Target, a TetR/AcrR family transcriptional regulator from Gammaproteobacteria: MLTKEKILDASEIVLRKFGPRKTTVVDVARALDVSHGTVYRHFATKAELHEAITLRWLERVTAPLTEITHRSESASIRLREWFEALTAIKRSIFIGEPELFESYSSLAQQTPEHVKSKHINHLLQQVESILNDGVTEGAFEIEDCSITARCFFFGTVRYHHPLHSSEWKSDTIEQEFTQLFSLLEKAIYKH

Starting binder, a 65-residue minibinder: MNKEEILELMKEMLRSVKKVSEADPKEEEKKKNKGKKKSADFYKVVFNYVFDVLKLIIMILRKLQ

Co-folded model of the target and the binder:
């Protein structure tokens, strides 16, 4: 029995070898040696297939961040680790598999806006949760954690948005991130 | 970190978020479309991104005094 997960596994192989343009229902069916109808039963269009590929990739990026969000460490440590992990995950994929990174970035850019918004809102809710914990712990002084989460996320966009990926090869990029983030921490530390 | 270094970080944040904002597919589609509605929506989206970074800059400046 062919599952959505097996189709997506094959889709990733096709994506790695041939890029997003050649990652179609027909091409994936060919890679699996099954009928086109078998794949169409799970994904009625190329767009549905691409959205599913994108969502699975976004979940892989999000899962380590979710784990950090729920750790028992102090909010200050979790906040820094969360943004360090986000930047490191994306940079690691870009450096290690730049063609795959480009393919996923292209798919994500073409994904419907509501899907992208839901993903970003999920990340912002994690940051907001950590910020709220920091206020409760007495570590942070923040007027509005929802706004502050957006401020931190978009203020660090150079280090985790694919449009800036050409800058991530710099020998100093990690130092530049650390300098920026230390400044942002000072904006919210109670003392 | 001295004042010049802080200013350069703030400028870089603004430049970086503006690049993302202007490359948004929703923004590019609006730029190609004619009409009042598309112009207003374009400014609203760009303003939201840049506004978040400006709020962050103000938060930083208040703490540095």
């Amino acid at each position: 029995m062919l599952t959505k997960e097996k189709i997506l596994d094959a889709s990733e192989i096709v994506l790695r070898k041939f890029g997003p343009r050649k990652t179609t229902v027909v091409d994936v069916a060919r890679a699996l040696d099954v009928s086109h109808g078998t794949v169409y039963r799970h994904f009625a269009t190329k767009a549905e297939l691409h959205e599913a590929i994108t969502l699975r990739w976004l979940e892989r990026v999000t899962a380590p961040l979710t784990e950090i969000t729920h750790r028992s460490e102090s909010a200050s440590i979790r906040l820094r680790e969360w943004f360090e992990a986000l930047t490191a995950i994306k940079r690691s994929i870009f450096i290690g598999e730049p063609e795959l990174f480009e393919s996923y970035s292209s798919l994500a850019q073409q994904t419907p806006e509501h899907v992208k918004s839901k993903h970003i809102n999920h990340l912002l809710q994690q940051v907001e949760s950590i910020l709220n914990d920091g206020v409760t712990e007495g570590a942070f002084e923040i007027e509005d954690c929802s706004i502050t989460a957006r401020c931190f996320f978009f203020g660090t966009v150079r280090y985790h948005h694919p449009l800036h990926s050409s800058e991530w090869k710099s020998d100093t990029i990690e130092q530049e991130f650390t300098q920026l983030f230390s400044l942002l921490e000072k904006a919210i530390y109670k003392h | 970190m001295n004042k010049e270094e802080i200013l350069e970080l703030m400028k870089e944040m603004l430049r970086s978020v503006k690049k993302v904002s202007e490359a948004d597919p929703k923004e590019e589609e609006k730029k190609k479309n004619k009409g009042k509605k598309k112009s207003a929506d374009f400014y609203k989206v760009v303003f939201n991104y840049v506004f978040d970074v400006l709020k962050l800059i103000i938060m930083i400046l208040r703490k540095l005094q």

The site is mostly helical. It includes the target's nonpolar Phe154, Val157, Leu180 and Leu183, along with the charged Arg150, Arg158 and Glu167. The binder meets it mainly through its first and third helices. Every structure and binding effect described here is computed, not measured. Each trial is compared with the parent sequence, the best design up to that point.

## Trial 1

What does Ser16Asp do in the binder's first helix? Predicted binding is much weaker. Like serine, aspartate touches the target's Arg158 and keeps a backbone hydrogen bond with His164, but it brings negative charge near Glu167. The binder's Glu12 also loses its salt bridge to Arg158. A second acid probably crowds this charged patch.

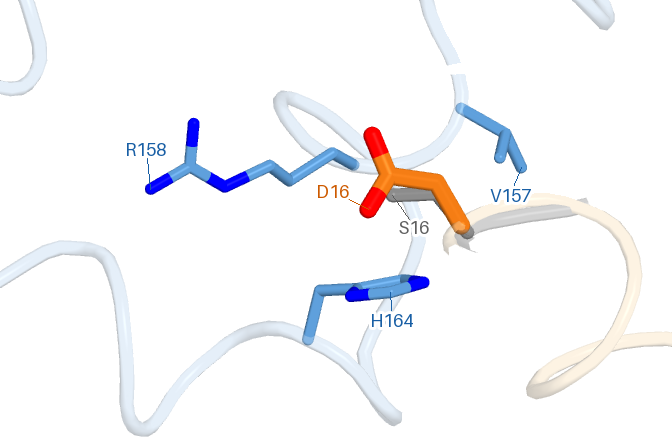
Ser16Asp near the target's Val157, Arg158 and His164, with the old side chain gray, the new one orange and target residues blue. Throughout, dashed lines are the polar contacts of just the one model drawn; the text counts only contacts that most of the models share.

## Trial 2

How does Asp52Tyr fare in the third helix? It is predicted to bind more tightly. Aspartate forms a salt bridge with the target's Arg150 and touches Phe154. Tyrosine gives up the bridge but lies against both residues and reaches Ile147 and Cys151, suggesting that covering this surface matters more than pairing charges. This becomes the parent sequence.

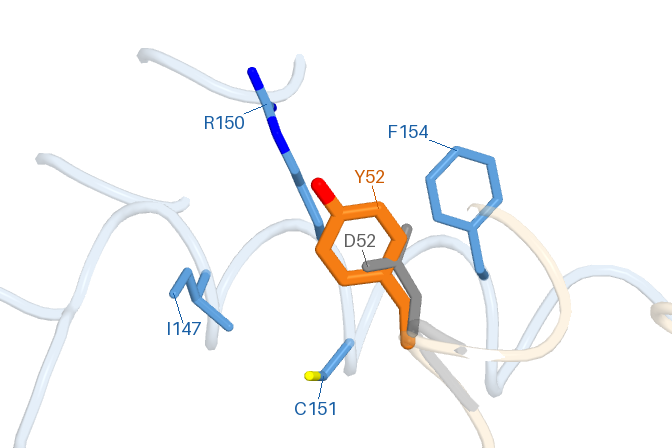
Asp52Tyr beside the target's Ile147, Arg150, Cys151 and Phe154.

## Trial 3

What follows from Val20Thr + Lys31Leu + Tyr52Asp? Predicted affinity falls. Thr20 keeps valine's contacts with the target's Val157 and His161 and adds a hydrogen bond to His164, while position 31 has no lasting contact either way. Asp52 recovers the Arg150 salt bridge but loses tyrosine's packing. That loss plausibly contributes, though the three changes cannot be separated here.

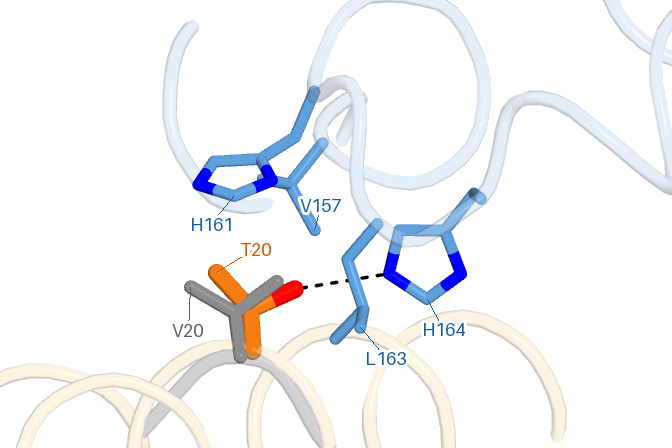
Val20Thr among the target's Val157, His161, Leu163 and His164.

## Trial 4

Where does Glu28Phe + Val45Lys + Tyr52Leu lead? Predicted binding is stronger. Binder positions 28 and 45 make no persistent target contact before or after. Leu52 keeps tyrosine's contacts with the target's Arg150, Cys151 and Phe154, but not Ile147. Elsewhere, the binder's Leu9 gains Gln179 and Val17 gains Phe154, while Lys63 loses a salt bridge to Glu141. No single change can be credited, and all three enter the parent sequence.

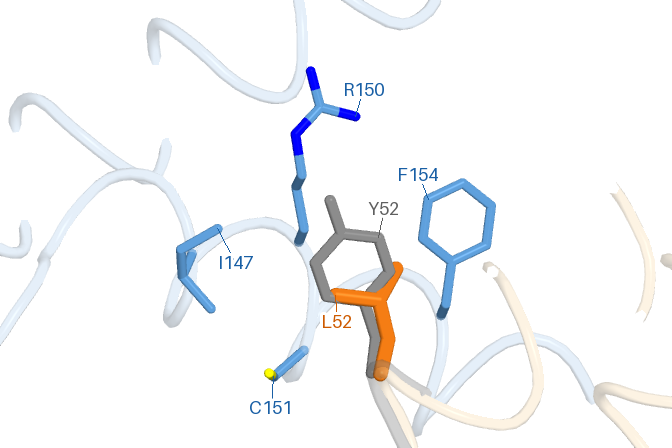
Tyr52Leu beside the target's Ile147, Arg150, Cys151 and Phe154.

## Trial 5

What does Val20Thr do alone? Predicted affinity is about the same. Threonine resembles valine in shape but carries a hydroxyl. It keeps the target's His161 and hydrogen-bonds to His164, but loses Val157. The binder's Val17 also leaves Val157, and Lys19 loses its hydrogen bond to Leu163. Gains and losses may cancel, and valine stays.

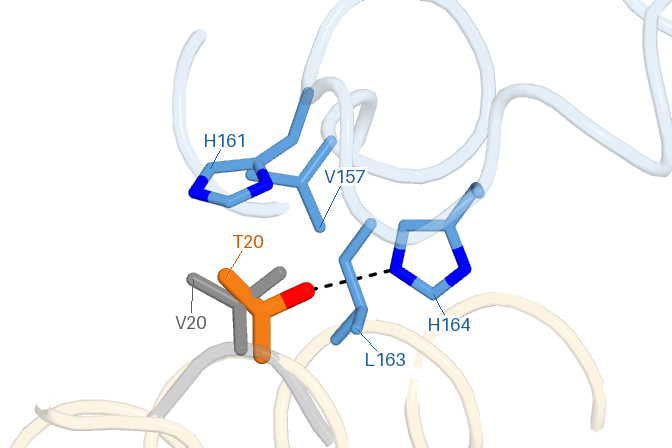
Val20Thr with the target's Val157, His161, Leu163 and His164.

## Trial 6

And Lys31Leu alone, in the second helix? The design is far less likely to bind, by the model. Neither side chain holds a contact with the target, and the only contact difference is a regained salt bridge from the binder's Lys63 to Glu141. The contacts do not explain this result, though an effect on the binder's own fold is possible.

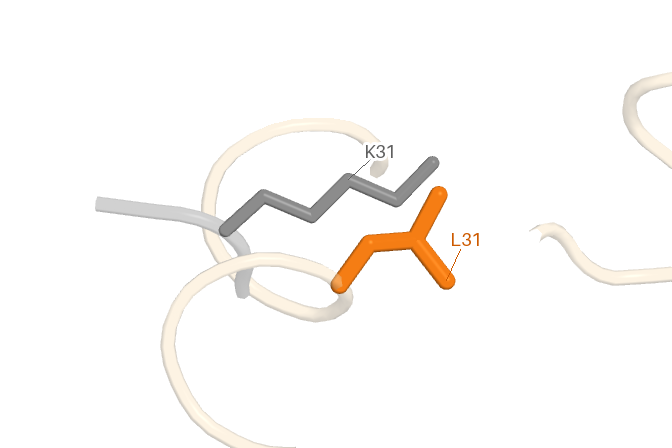
Lys31Leu, with no target residue close enough to be drawn.

## Trial 7

How does the third helix take Tyr49Arg? Predicted binding is essentially unchanged. Arginine rests against the target's Phe154 as tyrosine does, so its long side chain may substitute for the ring. The binder's Val53 gains contact with Phe154, while Val17 and Lys19 lose contacts around Val157, Leu163 and His164. The parent sequence keeps tyrosine.

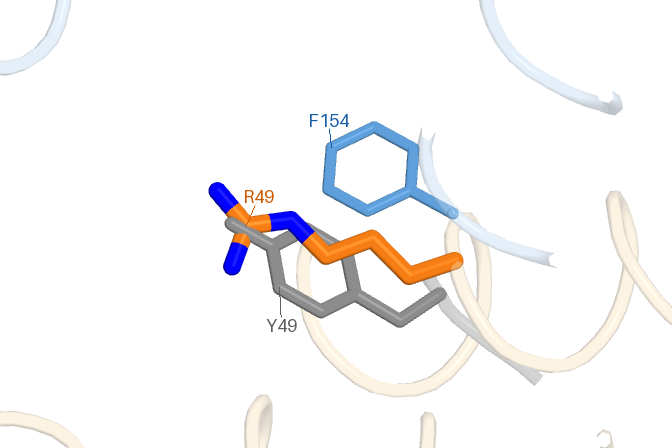
Tyr49Arg next to the target's Phe154.

## Trial 8

What happens with Leu52Asp? The change is predicted to destabilize the complex. Aspartate forms a salt bridge with the target's Arg150 but gives up leucine's contacts with Cys151 and Phe154, and the binder's Lys55 now sits near the like-charged Arg150. Leucine and tyrosine have each outperformed aspartate here, which points to a preference for nonpolar bulk.

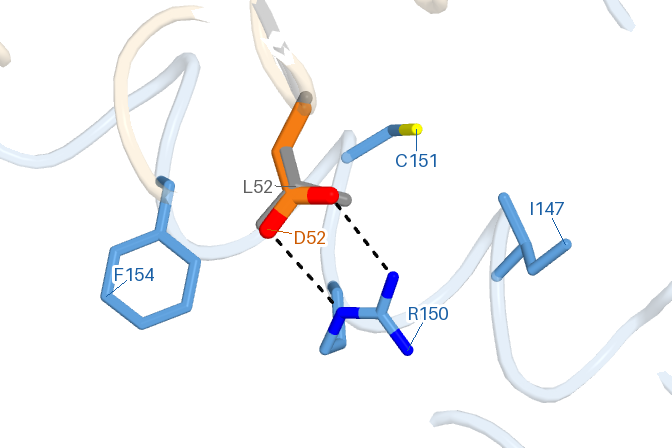
Leu52Asp beside the target's Ile147, Arg150, Cys151 and Phe154.

## Trial 9

What comes of Lys26Leu + Lys55Glu + Ile60Pro? The variant is much less likely to bind, by the model, and cannot be placed reliably on the target. In the parent sequence, Lys26 has no regular contact, Lys55 lies along the target's Ile147 and Cys151, and Ile60 meets Leu183. Proline disrupts helical hydrogen bonding, making it a reasonable suspect, but it is not tested alone.

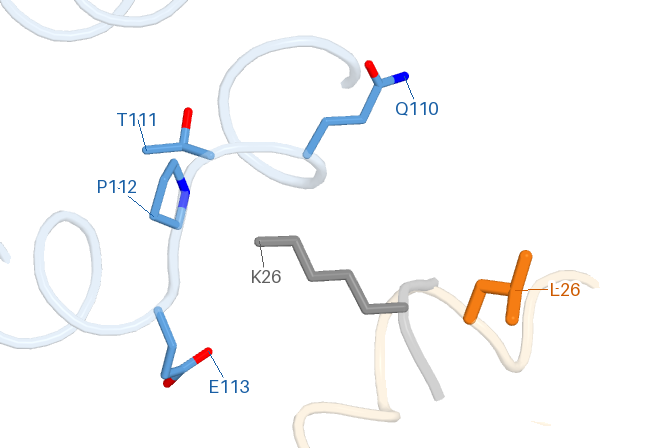
Lys26Leu, laid onto the parent sequence's pose, near the target's Gln110, Thr111, Pro112 and Glu113.

## Trial 10

How does Glu12Arg + Val53Pro + Lys63Ala turn out? Predicted affinity falls sharply. Glu12 pairs with the target's Arg158, whereas Arg12 puts a like charge beside it and pairs with Glu176 instead. Pro53 loses valine's faint contact with Phe154 and Gly155 and may distort the third helix. Ala63 still touches Lys186 and Ala187 and adds Leu183, but lacks lysine's hydrogen bond to the Tyr189 backbone. Any of these could contribute.

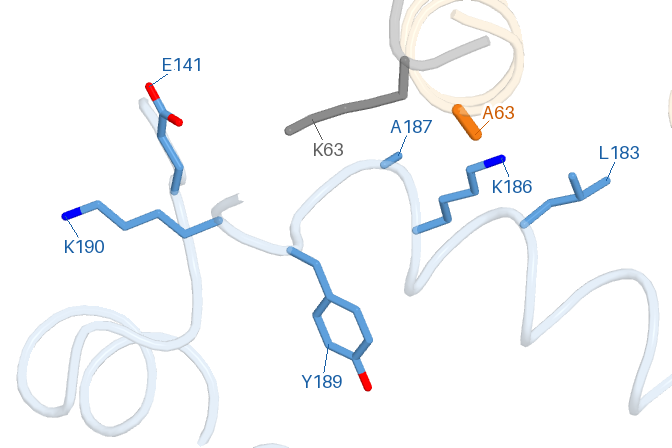
Lys63Ala near the target's Leu183, Lys186, Ala187 and Tyr189.

## Trial 11

What is the effect of Met1Ala + Glu12Tyr + Val17Thr? Predicted binding is far weaker, and no dependable arrangement of the complex emerges. In the parent sequence, Met1 touches the target's Gln179 and Leu183, Glu12 pairs with Arg158, and Val17 sits against Phe154 and Val157. The changes shorten the first side chain, remove the second's charge and make the third polar, so the cost may be shared.

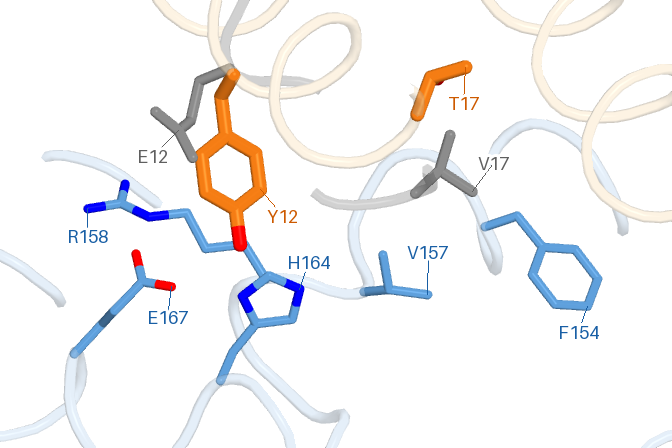
Glu12Tyr and Val17Thr, laid onto the parent sequence's pose, near the target's Phe154, Val157 and Arg158.

## Trial 12

What about Leu9Phe + Lys19Phe + Val20Leu in the first helix? The variant is predicted to bind much more weakly, and its position on the target is uncertain. In the parent sequence, Leu9 nestles against the target's Gln179, Leu180 and Leu183, Lys19 hydrogen-bonds to the Leu163 backbone, and Val20 meets Val157 and His161. Bulkier side chains may not fit, and phenylalanine's ring cannot make lysine's hydrogen bond.

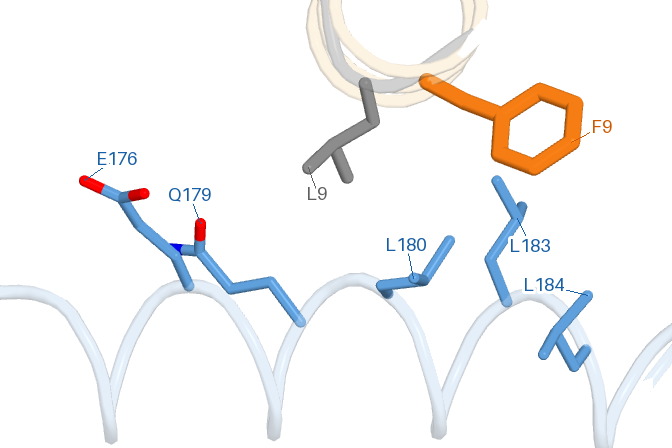
Leu9Phe among the target's Gln179, Leu180, Leu183 and Leu184.

## Trial 13

How does the complex respond to Leu9Ile + Lys26Trp + Met59Arg? The changes are predicted to destabilize it greatly. Ile9 keeps leucine's partners and position 26 still has no firm contact, but Arg59 loses methionine's contact with the target's Ala187. The binder shifts, and its Val17 leaves Phe154 and Val157. Charge may suit position 59 poorly, although no trial isolates it.

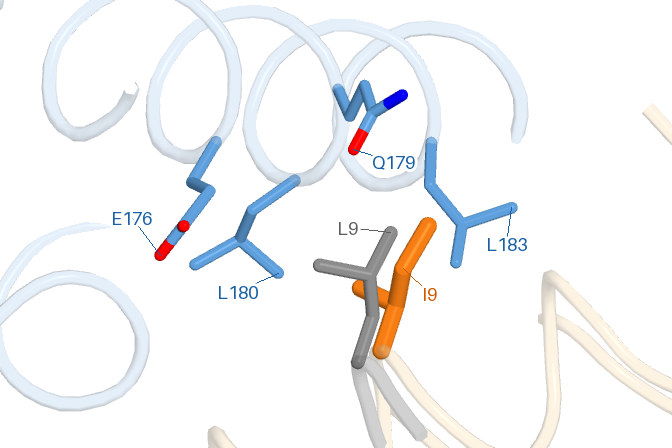
Leu9Ile among the target's Glu176, Gln179, Leu180 and Leu183.

## Trial 14

What does Lys19Arg do in the first helix? Predicted affinity holds about level. Arginine preserves both the hydrogen bond to the target's Leu163 backbone and the contact with His164. Either long, positive side chain seems able to serve, and lysine stays.

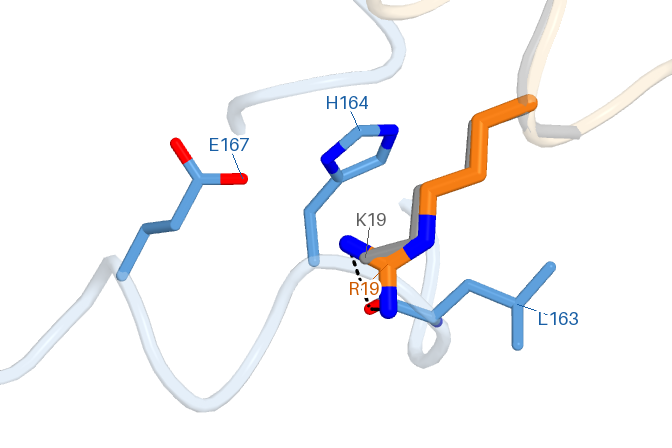
Lys19Arg near the target's Leu163, His164 and Glu167.

## Trial 15

And Lys55Arg in the third helix? The design is about as likely to bind as before, by the model. Both residues lie against the target's Ile147 and Cys151, probably through their hydrocarbon stems, so the different charged tip appears to add little. Lysine is retained.

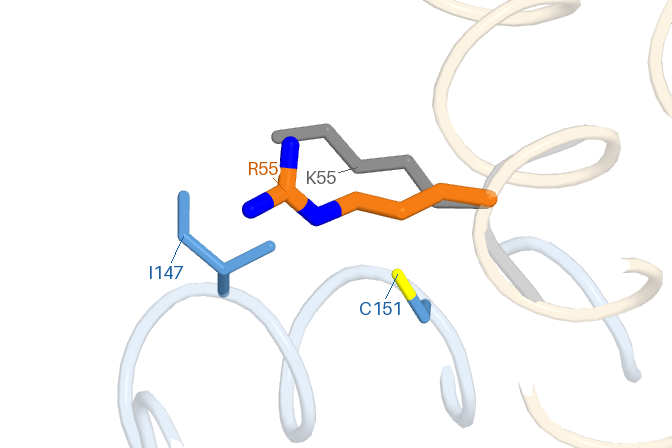
Lys55Arg beside the target's Ile147 and Cys151.

## What the target wants

The best design comes from trial 4 and differs from the start by Glu28Phe + Val45Lys + Asp52Leu. It is predicted to bind more tightly than the start, with a confidently modelled interface.

Final binder: MNKEEILELMKEMLRSVKKVSEADPKEFEKKKNKGKKKSADFYKKVFNYVFLVLKLIIMILRKLQ

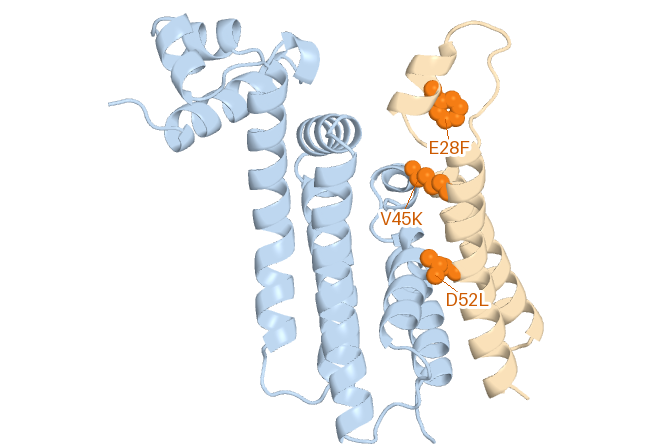
The final complex, with the target pale blue, the binder pale orange and the side chains that differ from the start as orange spheres.

The predictions most clearly favor leucine or tyrosine over aspartate at binder position 52, covering the target's Arg150, Cys151 and Phe154. The remaining nonpolar interface is less directly tested. The binder's Met1, Ile6, Leu9 and Ile60 gather around the target's Leu183, Met13 meets Gly155 and Leu180, Val17 meets Phe154 and Val157, Leu56 meets Cys151, Phe152 and Leu184, and Met59 meets Ala187.

Among the binder's polar contacts, the predictions favor serine over aspartate at 16, and the best design keeps Glu12 paired with the target's Arg158 and Lys63 bonded to the Tyr189 backbone. They accept lysine or arginine at 19 and 55, valine or threonine at 20, and tyrosine or arginine at 49.

The predictions disfavor aspartate at 16 or 52, and leucine at 31 despite its lack of target contact. Prolines in the third helix, loss of the acid at 12, aromatic rings at 9 and 19, and arginine at 59 also merit caution, though each appears only alongside other changes.